# Shaping a minibinder for an MXAN-0049 immunity protein

The starting design is an 85-residue minibinder that meets its target with its third helix, three strands and nearby loops. The target is an Immunity MXAN-0049 protein domain-containing protein from Cystobacterineae, possibly just one domain of it.

Target sequence: MPSFTFHIVTTPYDPRFCSIKRTPETILKDWRLLEGVPFGSDFPATSRFEMDKRAGEMAPDLLPNILSLLMISPRVRTLFEAERVSDVEYLPFELANKRGSVVSRDYAVANLLGSVDCLDAARSKFDEDPLEPGGIANLYKLNLHLDRIPEDKKLFRLKQMMHEFIIRSDLLQLLREQGVTGLATLDLDTEIIL

Starting binder: MEEEIAKKIEEAVKLFLKGVPNLEEIVKSNKGRKKLKKEIEKEIEKVLKENGKTEDDVEKYVQVKEGRVTVTLLMGRRRFRFSQL

This is the structural model for those sequences.
Amino acid sequence: MPSFTFHIVTTPYDPRFCSIKRTPETILKDWRLLEGVPFGSDFPATSRFEMDKRAGEMAPDLLPNILSLLMISPRVRTLFEAERVSDVEYLPFELANKRGSVVSRDYAVANLLGSVDCLDAARSKFDEDPLEPGGIANLYKLNLHLDRIPEDKKLFRLKQMMHEFIIRSDLLQLLREQGVTGLATLDLDTEIIL
Amino acid sequence: MEEEIAKKIEEAVKLFLKGVPNLEEIVKSNKGRKKLKKEIEKEIEKVLKENGKTEDDVEKYVQVKEGRVTVTLLMGRRRFRFSQL
């Protein structure tokens, strides 16, 4: 198996970037977007996500958002499909600016289906979720059992922290080489606070 | 510090939820969940104001399920997330 590293996907700081703060009323029970299950027709393509009025107006390839969603440009979607990123449901939506006008219909939520149970608990540091057995409330250092990650998984949800996305180094490098904006990462086996 | 503010918010939300009568019935309907979400957001805003923060300084996202309330906060470059109930 080639030697890959893995990284936590996060949001870079840039005051020029827009931010998405709310799900639209067309999406009922929006927590299901974080459960690794298909959303299907419950996510109408006319669902409109609005840029928050207090943030910038620039729309990067990965939209900053507090919703724990991968909200990706058509360019990133094309890269994911070309790289055969597995188990992704793409949910198109309308992106509206601060004035309520739709500025793009080409963005999509990349809903990663399922998860990978690869936490190395002995080498990680975290607080357990008091409401979900086996879940993580706060993460301070992440290590993974690499032998538990399927060889074809380049981008996935961590089983113990379903709102966190793990990216494999080859996909990450491709996105960086292509100049993808709105993408930042945290390294494994380092002190972090999530 | 942002960590202290996040902890104050977590405790405030915890105390607020303990004081809600018939919470289990409220969270079973979409209407009840939406109302509870707005009330929790108000509690968060009170703590933020008490600590010198405004909506411009902190983003919040509250999710209410039948068995869990989850709060996500973005303060500066850091994300804080906690669950109750």
């Amino acid at each position: 198996m080639p030697s890959f590293t893995f990284h936590i996907v996060t949001t870079p700081y840039d005051p020029r970037f827009c931010s998405i703060k709310r799900t639209p009323e067309t999406i009922l029970k929006d927590w299901r977007l974080l459960e690794g299950v298909p959303f299907g027709s419950d996510f109408p393509a006319t669902s409109r996500f609005e840029m928050d009025k207090r943030a910038g107006e620039m729309a990067p390839d990965l939209l900053p958002n507090i919703l724990s969603l991968l909200m990706i440009s058509p360019r990133v979607r094309t890269l994911f499909e070309a790289e055969r990123v597995s188990d992704v449901e793409y949910l198109p939506f309308e992106l509206a600016n601060k004035r309520g006008s739709v500025v793009s219909r080409d963005y999509a939520v990349a809903n990663l289906l399922g998860s990978v149970d690869c936490l190395d608990a002995a080498r990680s540091k975290f607080d357990e979720d008091p409401l979900e057995p086996g879940g993580i409330a706060n993460l301070y250092k992440l290590n993974l059992h690499l032998d538990r990650i399927p060889e074809d998984k380049k981008l996935f949800r961590l089983k113990q922290m379903m709102h966190e996305f793990i990216i494999r180094s080859d996909l990450l490098q491709l996105l960086r080489e292509q100049g993808v904006t709105g993408l930042a990462t945290l390294d494994l086996d380092t002190e972090i606070i999530l | 510090m942002e960590e202290e503010i996040a902890k104050k918010i977590e405790e405030a939300v915890k105390l607020f939820l303990k004081g809600v009568p018939n919470l289990e019935e409220i969270v079973k309907s979409n209407k009840g969940r939406k109302k509870l979400k707005k009330e929790i957001e108000k509690e968060i805003e009170k703590v933020l104001k008490e600590n010198g923060k405004t909506e411009d300084d902190v983003e919040k996202y509250v999710q209410v399920k039948e068995g869990r309330v989850t709060v996500t906060l973005l303060m500066g470059r850091r994300r804080f997330r906690f669950s109750q109930l």

On the binder's first strand, Tyr61 lies against target Ile66 and Leu67, while Gln63 and Lys65 rest on target Trp31. Several salt bridges also link the two proteins.

All structures and binding outcomes here are computed, and confirming them would take experiments. Each candidate is made from the best design so far, the incumbent, and compared with it.

## 1. What does R68M do?

Predicted binding is far weaker with R68M. On the binder's second strand, Arg68 forms salt bridges with target Asp129 and Glu132 and leans against target Leu131. Methionine keeps a long side chain but drops the charge, which is probably what this acidic loop needs. The candidate cannot be placed reliably on the target, so its new contacts are unknown.

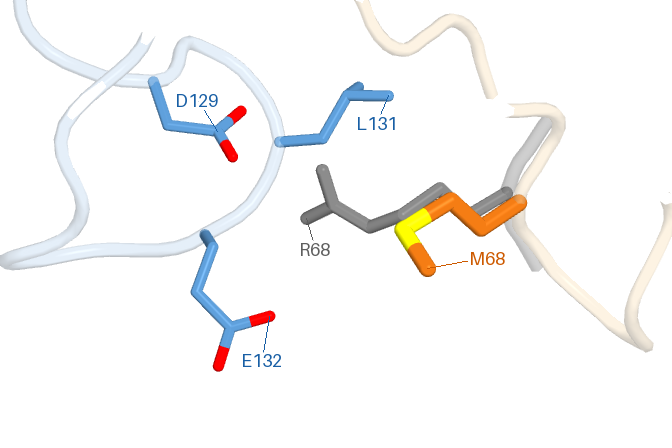
R68M is overlaid on the earlier pose near target Asp129, Leu131 and Glu132, with the old side chain gray, the new one orange and target residues blue. The close-ups each come from a single predicted structure, whose polar contacts are dashed; the text goes by what most predictions agree on, which may be fewer bonds.

## 2. How do D56E and T72A fare together?

The pair makes predicted binding much weaker. Binder Asp56, in a loop, forms a salt bridge with target Arg54, and Thr72 on the second strand grazes target Ile66. A longer acid might misalign the bridge, or alanine might leave a gap, but without a dependable model of the complex neither edit can be singled out.

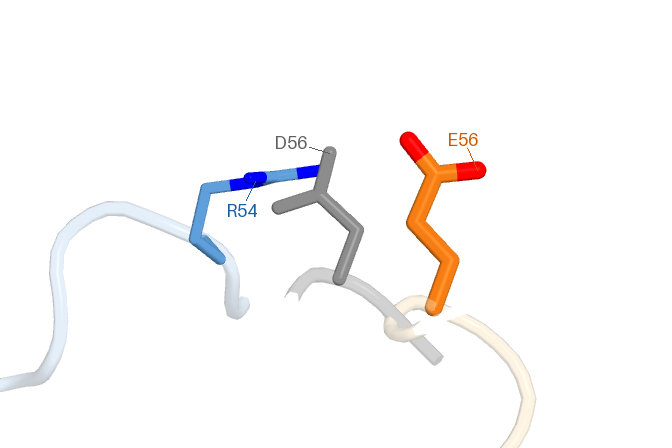
D56E is shown beside target Arg54.

## 3. What about Y61M with R77W?

This candidate is predicted to bind far more weakly. Binder Tyr61 hydrogen-bonds to target Asp30 while covering target Ile66 and Leu67, and the binder's loop residue Arg77 lies against target Tyr13. Losing one flat ring or adding a bulky one could spoil the fit, though where the edited binder sits is uncertain.

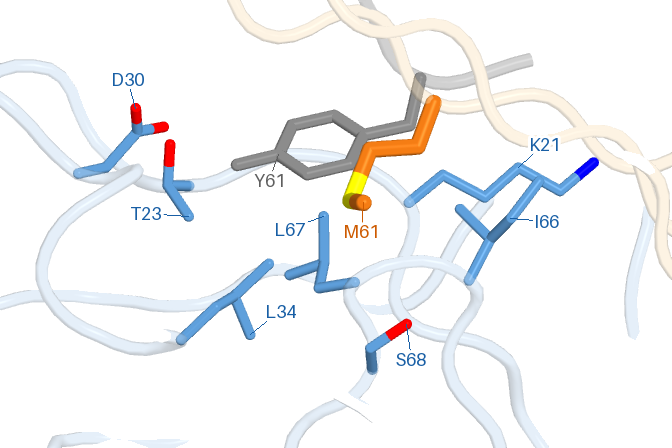
Y61M appears among target residues including Asp30, Ile66 and Leu67.

## 4. What happens with Y61H?

Predicted binding is about the same with Y61H, and the starting design remains the incumbent. Histidine keeps the contacts with target Ile66 and Leu67 but loses the hydrogen bond to target Asp30. This suggests that a ring over the hydrophobic patch matters more than that bond.

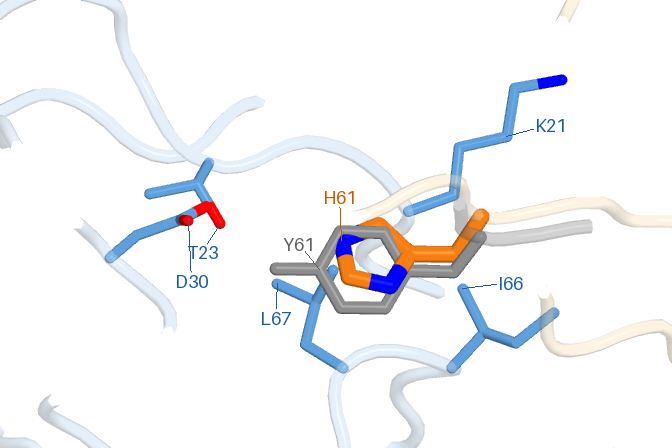
Y61H is drawn with target Lys21, Thr23, Asp30, Ile66 and Leu67.

## 5. How does E59D change things?

E59D makes predicted binding far stronger, and this candidate becomes the incumbent. On the binder's first strand, Glu59 only brushes target Ser19 and Ile66. Asp59 settles against target Lys21 and forms salt bridges with both it and target Arg54. Binder Glu55 also gains a backbone hydrogen bond to that arginine.

Aspartate carries the same charge as glutamate on a side chain one carbon shorter, so the likely gain is in placing that charge where both basic residues can reach it.

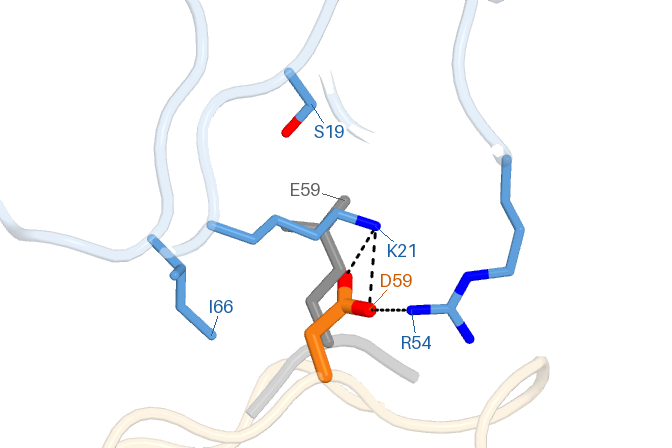
E59D is shown with target Ser19, Lys21, Arg54 and Ile66.

## 6. What follows from K34Y and K65I?

Much weaker predicted binding follows. Binder Lys34, on the third helix, pairs with target Glu25, while binder Lys65 pairs with target Glu35 and lies along target Trp31. Neither replacement can form a salt bridge, a plausible cause of the loss, although no trustworthy bound arrangement emerges to check it against.

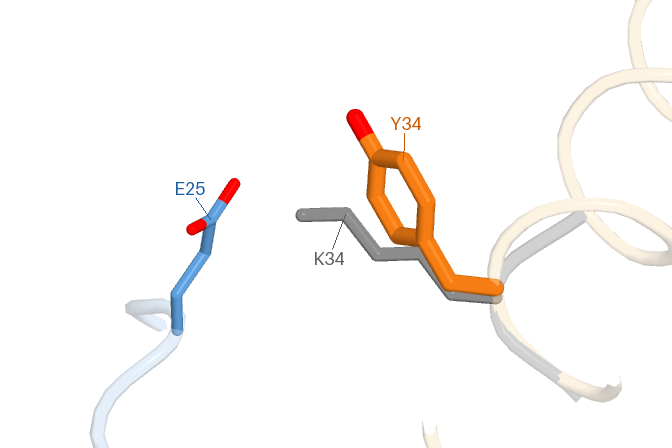
K34Y is superimposed on the earlier pose beside target Glu25.

## 7. What if K65I comes with Q63Y?

Predicted binding is again far weaker. Both original first-strand residues touch target Trp31, and the replacements cannot be positioned with confidence. K65I is shared with the previous candidate, which casts suspicion on losing the bridge to target Glu35, but it is never tested alone.

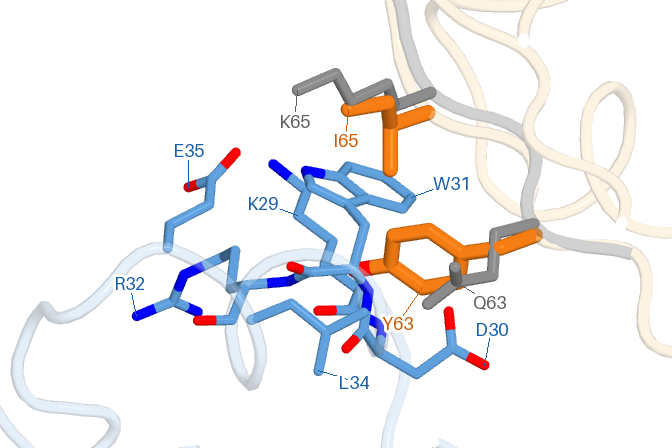
Q63Y and K65I are laid onto the earlier pose near target Asp30, Trp31, Leu34 and Glu35.

## 8. Where do V64K and R77V lead?

They lead to a large drop in predicted binding. Binder Val64, on the first strand, has only glancing contact with target Trp31, while binder Arg77 rests on target Tyr13. Lysine might unsettle the strand, or valine might be too short to reach the tyrosine. The modelled complex is too uncertain to say.

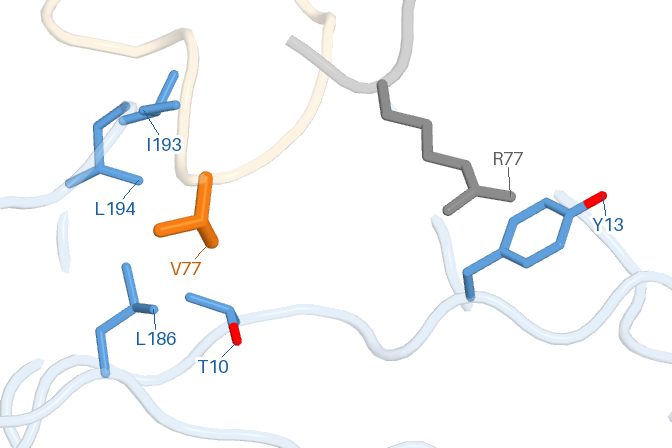
R77V is overlaid on the earlier pose near target Tyr13, Ile193 and Leu194.

## 9. Does K60R make a difference?

Yes, K60R weakens predicted binding. Lys60, on the binder's first strand, skims target Lys21 and Ile66, whereas arginine skims only the isoleucine. The backbone hydrogen bond from binder Glu55 to target Arg54 also disappears, so the larger side chain may be nudging the neighboring loop.

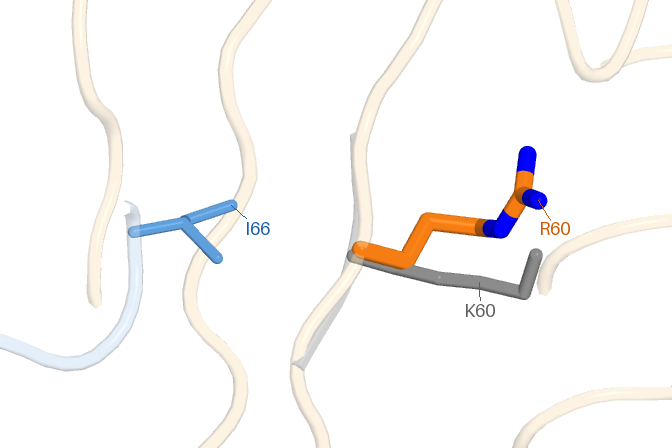
K60R is shown next to target Ile66.

## 10. How do K34R and R78W compare with the incumbent?

Predicted binding comes out weaker. Binder Arg34 loses lysine's salt bridge to target Glu25 and merely grazes target Leu28. On the third strand, Trp78 contacts target Ile193 as arginine does, but neighboring binder Arg77 loses its contact with target Tyr13. Either loss could account for the result.

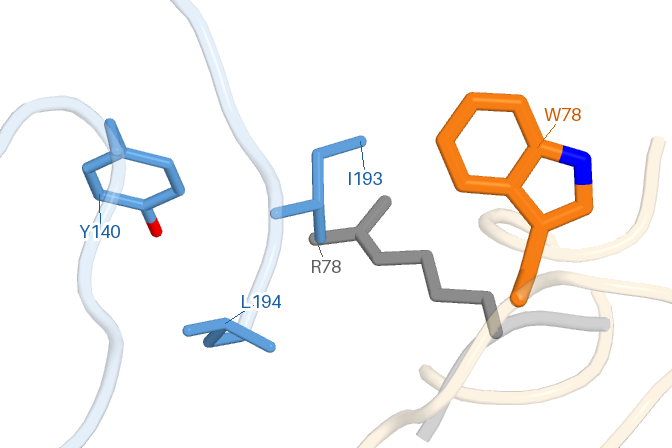
R78W appears with target Tyr140, Ile193 and Leu194.

## 11. What is the effect of R77L and R79W?

Together they weaken predicted binding. Binder Leu77 still meets target Tyr13. On the third strand, Trp79 trades arginine's salt bridge with target Glu164 for contacts with target Ile66 and Leu194. Meanwhile, binder Asp59 loses its bridge to target Arg54, and binder Leu74 comes away from target Ile66. The new hydrophobic contacts apparently do not repay these losses.

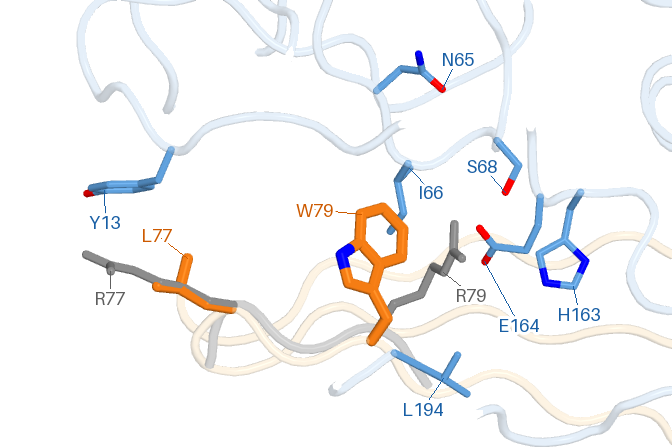
R79W and R77L are drawn with target residues including Tyr13, Ile66, Glu164 and Leu194.

## 12. What do D59S and Y61N bring?

They bring far weaker predicted binding. Binder Ser59 touches and hydrogen-bonds to target Lys21, but both of aspartate's salt bridges are gone. Binder Asn61 keeps target Ile66 while losing target Thr23, Leu67 and Asp30. Binder Leu74 also leaves target Ile66, and a bridge gained between binder Glu55 and target Arg54 seems too little compensation. Lost charge and lost ring surface may both contribute.

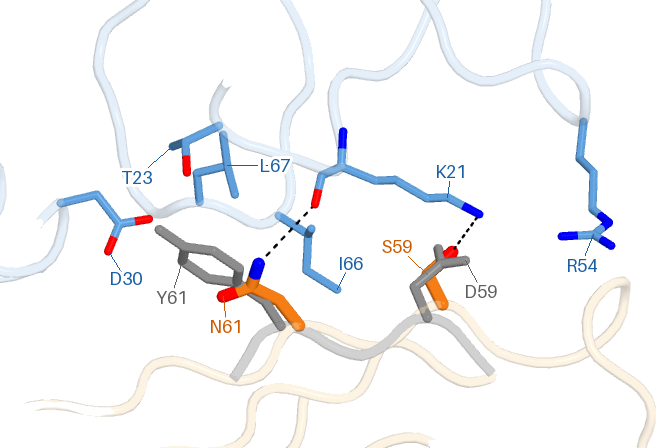
Y61N and D59S are shown with target Lys21, Thr23, Asp30, Arg54, Ile66 and Leu67.

## 13. How does Y61E combine with Q63M?

The combination has weaker predicted binding. Binder Met63 reaches target Asp30 and Leu34 as well as Trp31. Binder Glu61 keeps target Ile66 and Leu67 but loses Thr23 and the hydrogen bond to Asp30, and putting an acid on that hydrophobic patch is probably costly.

Other changes blur the picture. Binder Glu41 gains a salt bridge with target Arg22, binder Lys37 comes close to that same positive charge, and binder Leu74 loses target Ile66.

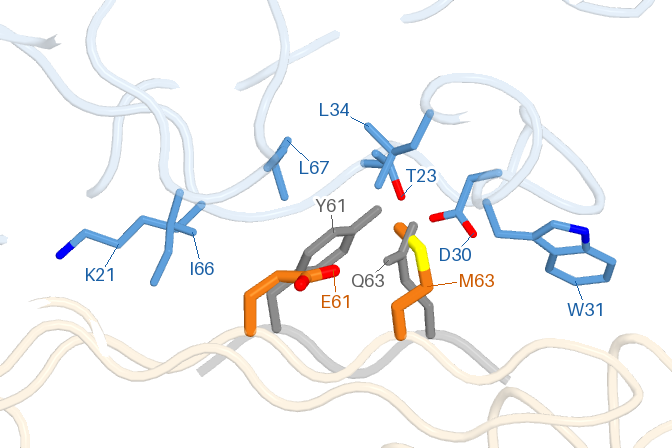
Y61E and Q63M appear with target residues including Asp30, Trp31, Leu34, Ile66 and Leu67.

## 14. And Q63M with A6R?

Predicted binding is stronger, and both edits join E59D in the incumbent. Binder Met63 again spreads across target Asp30, Trp31 and Leu34, where glutamine meets only Trp31. Binder Lys37 gains a salt bridge with target Asp30, though binder Leu74 loses target Ile66.

A flexible, nonpolar methionine plausibly suits this tryptophan and leucine surface. Position 6, on the binder's first helix, makes no lasting target contact before or after, but an indirect contribution cannot be excluded.

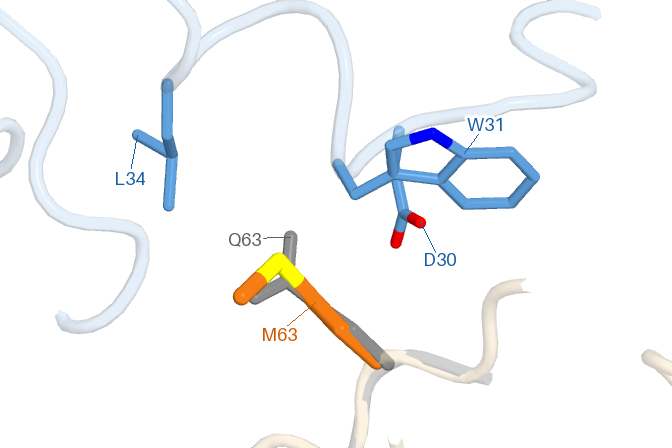
Q63M is shown with target Asp30, Trp31 and Leu34.

## 15. What comes of K65R and L85E?

Predicted binding is essentially unchanged, so neither edit is kept. Binder Arg65 preserves lysine's contact with target Trp31 and its bridge to target Glu35. At the binder's tail, Glu85 sits more fully against target Leu131 than leucine does, while binder Asp56 loses its packing against target Arg54. These changes may be minor or may cancel out.

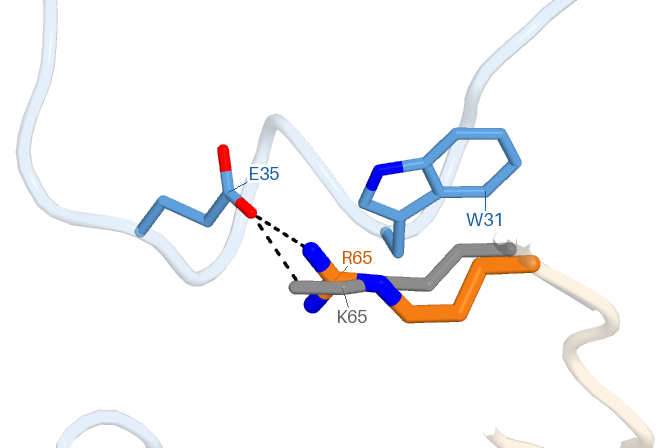
K65R is drawn beside target Trp31 and Glu35.

## 16. How do N30D and Q84S play out?

They strengthen predicted binding, and both are kept. Binder Asp30, on the third helix, rests against target Leu28 as asparagine does. Ser84, on the third strand, brushes target Leu131 just as glutamine does. The new interaction lies elsewhere, in a hydrogen bond from binder Arg81 to target His163. The added negative charge might suit nearby target Lys29, but the edited residues' contacts do not explain the gain.

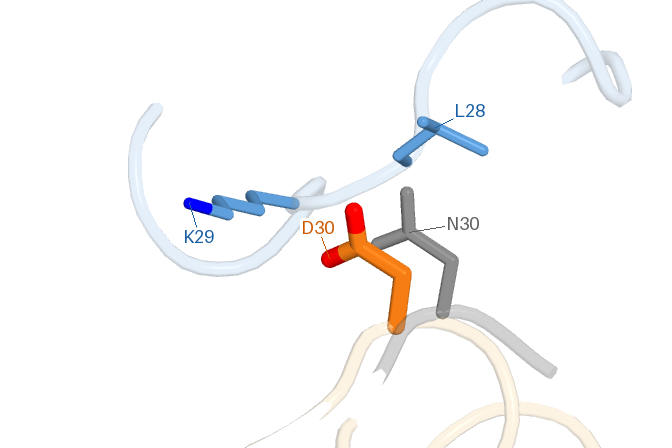
N30D is shown near target Leu28 and Lys29.

## What this target wants from a binder

The best design overall carries A6R, N30D, E59D, Q63M and Q84S, and its predicted binding is far stronger than that of the starting design, with a confidently modelled interface.

Final binder: MEEEIRKKIEEAVKLFLKGVPNLEEIVKSDKGRKKLKKEIEKEIEKVLKENGKTEDDVDKYVMVKEGRVTVTLLMGRRRFRFSSL

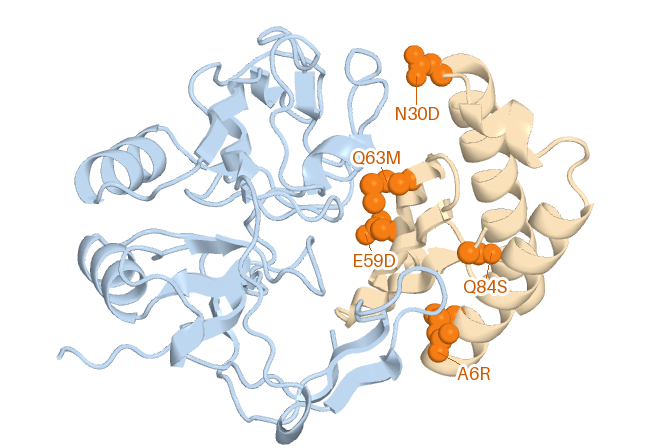
The final complex shows the target in pale blue and the binder in pale orange, with side chains that differ from the start as orange spheres.

The predictions favor an interface built around the binder's first strand. Aspartate at position 59, pairing with target Lys21 and Arg54, is the only gain traced to a single edit. Position 61 does best with a ring, tyrosine or histidine, over target Ile66 and Leu67. Methionine at 63 appears to suit target Trp31 and Leu34, and position 65 seems to need a long, positive side chain that lies along target Trp31 and reaches Glu35.

Around that strand, the predictions favor keeping binder Arg68 by target Asp129. With less certainty, since their edits come in pairs, they also favor binder Lys34 by target Glu25 and binder Asp56 by target Arg54.

The changes to avoid are those that remove these charges, give up the ring at binder position 61, or put tryptophan at binder positions 77 to 79, all of which accompany weaker predicted binding. Even edits that preserve charge deserve a check, because length and shape help decide whether a side chain reaches its partner.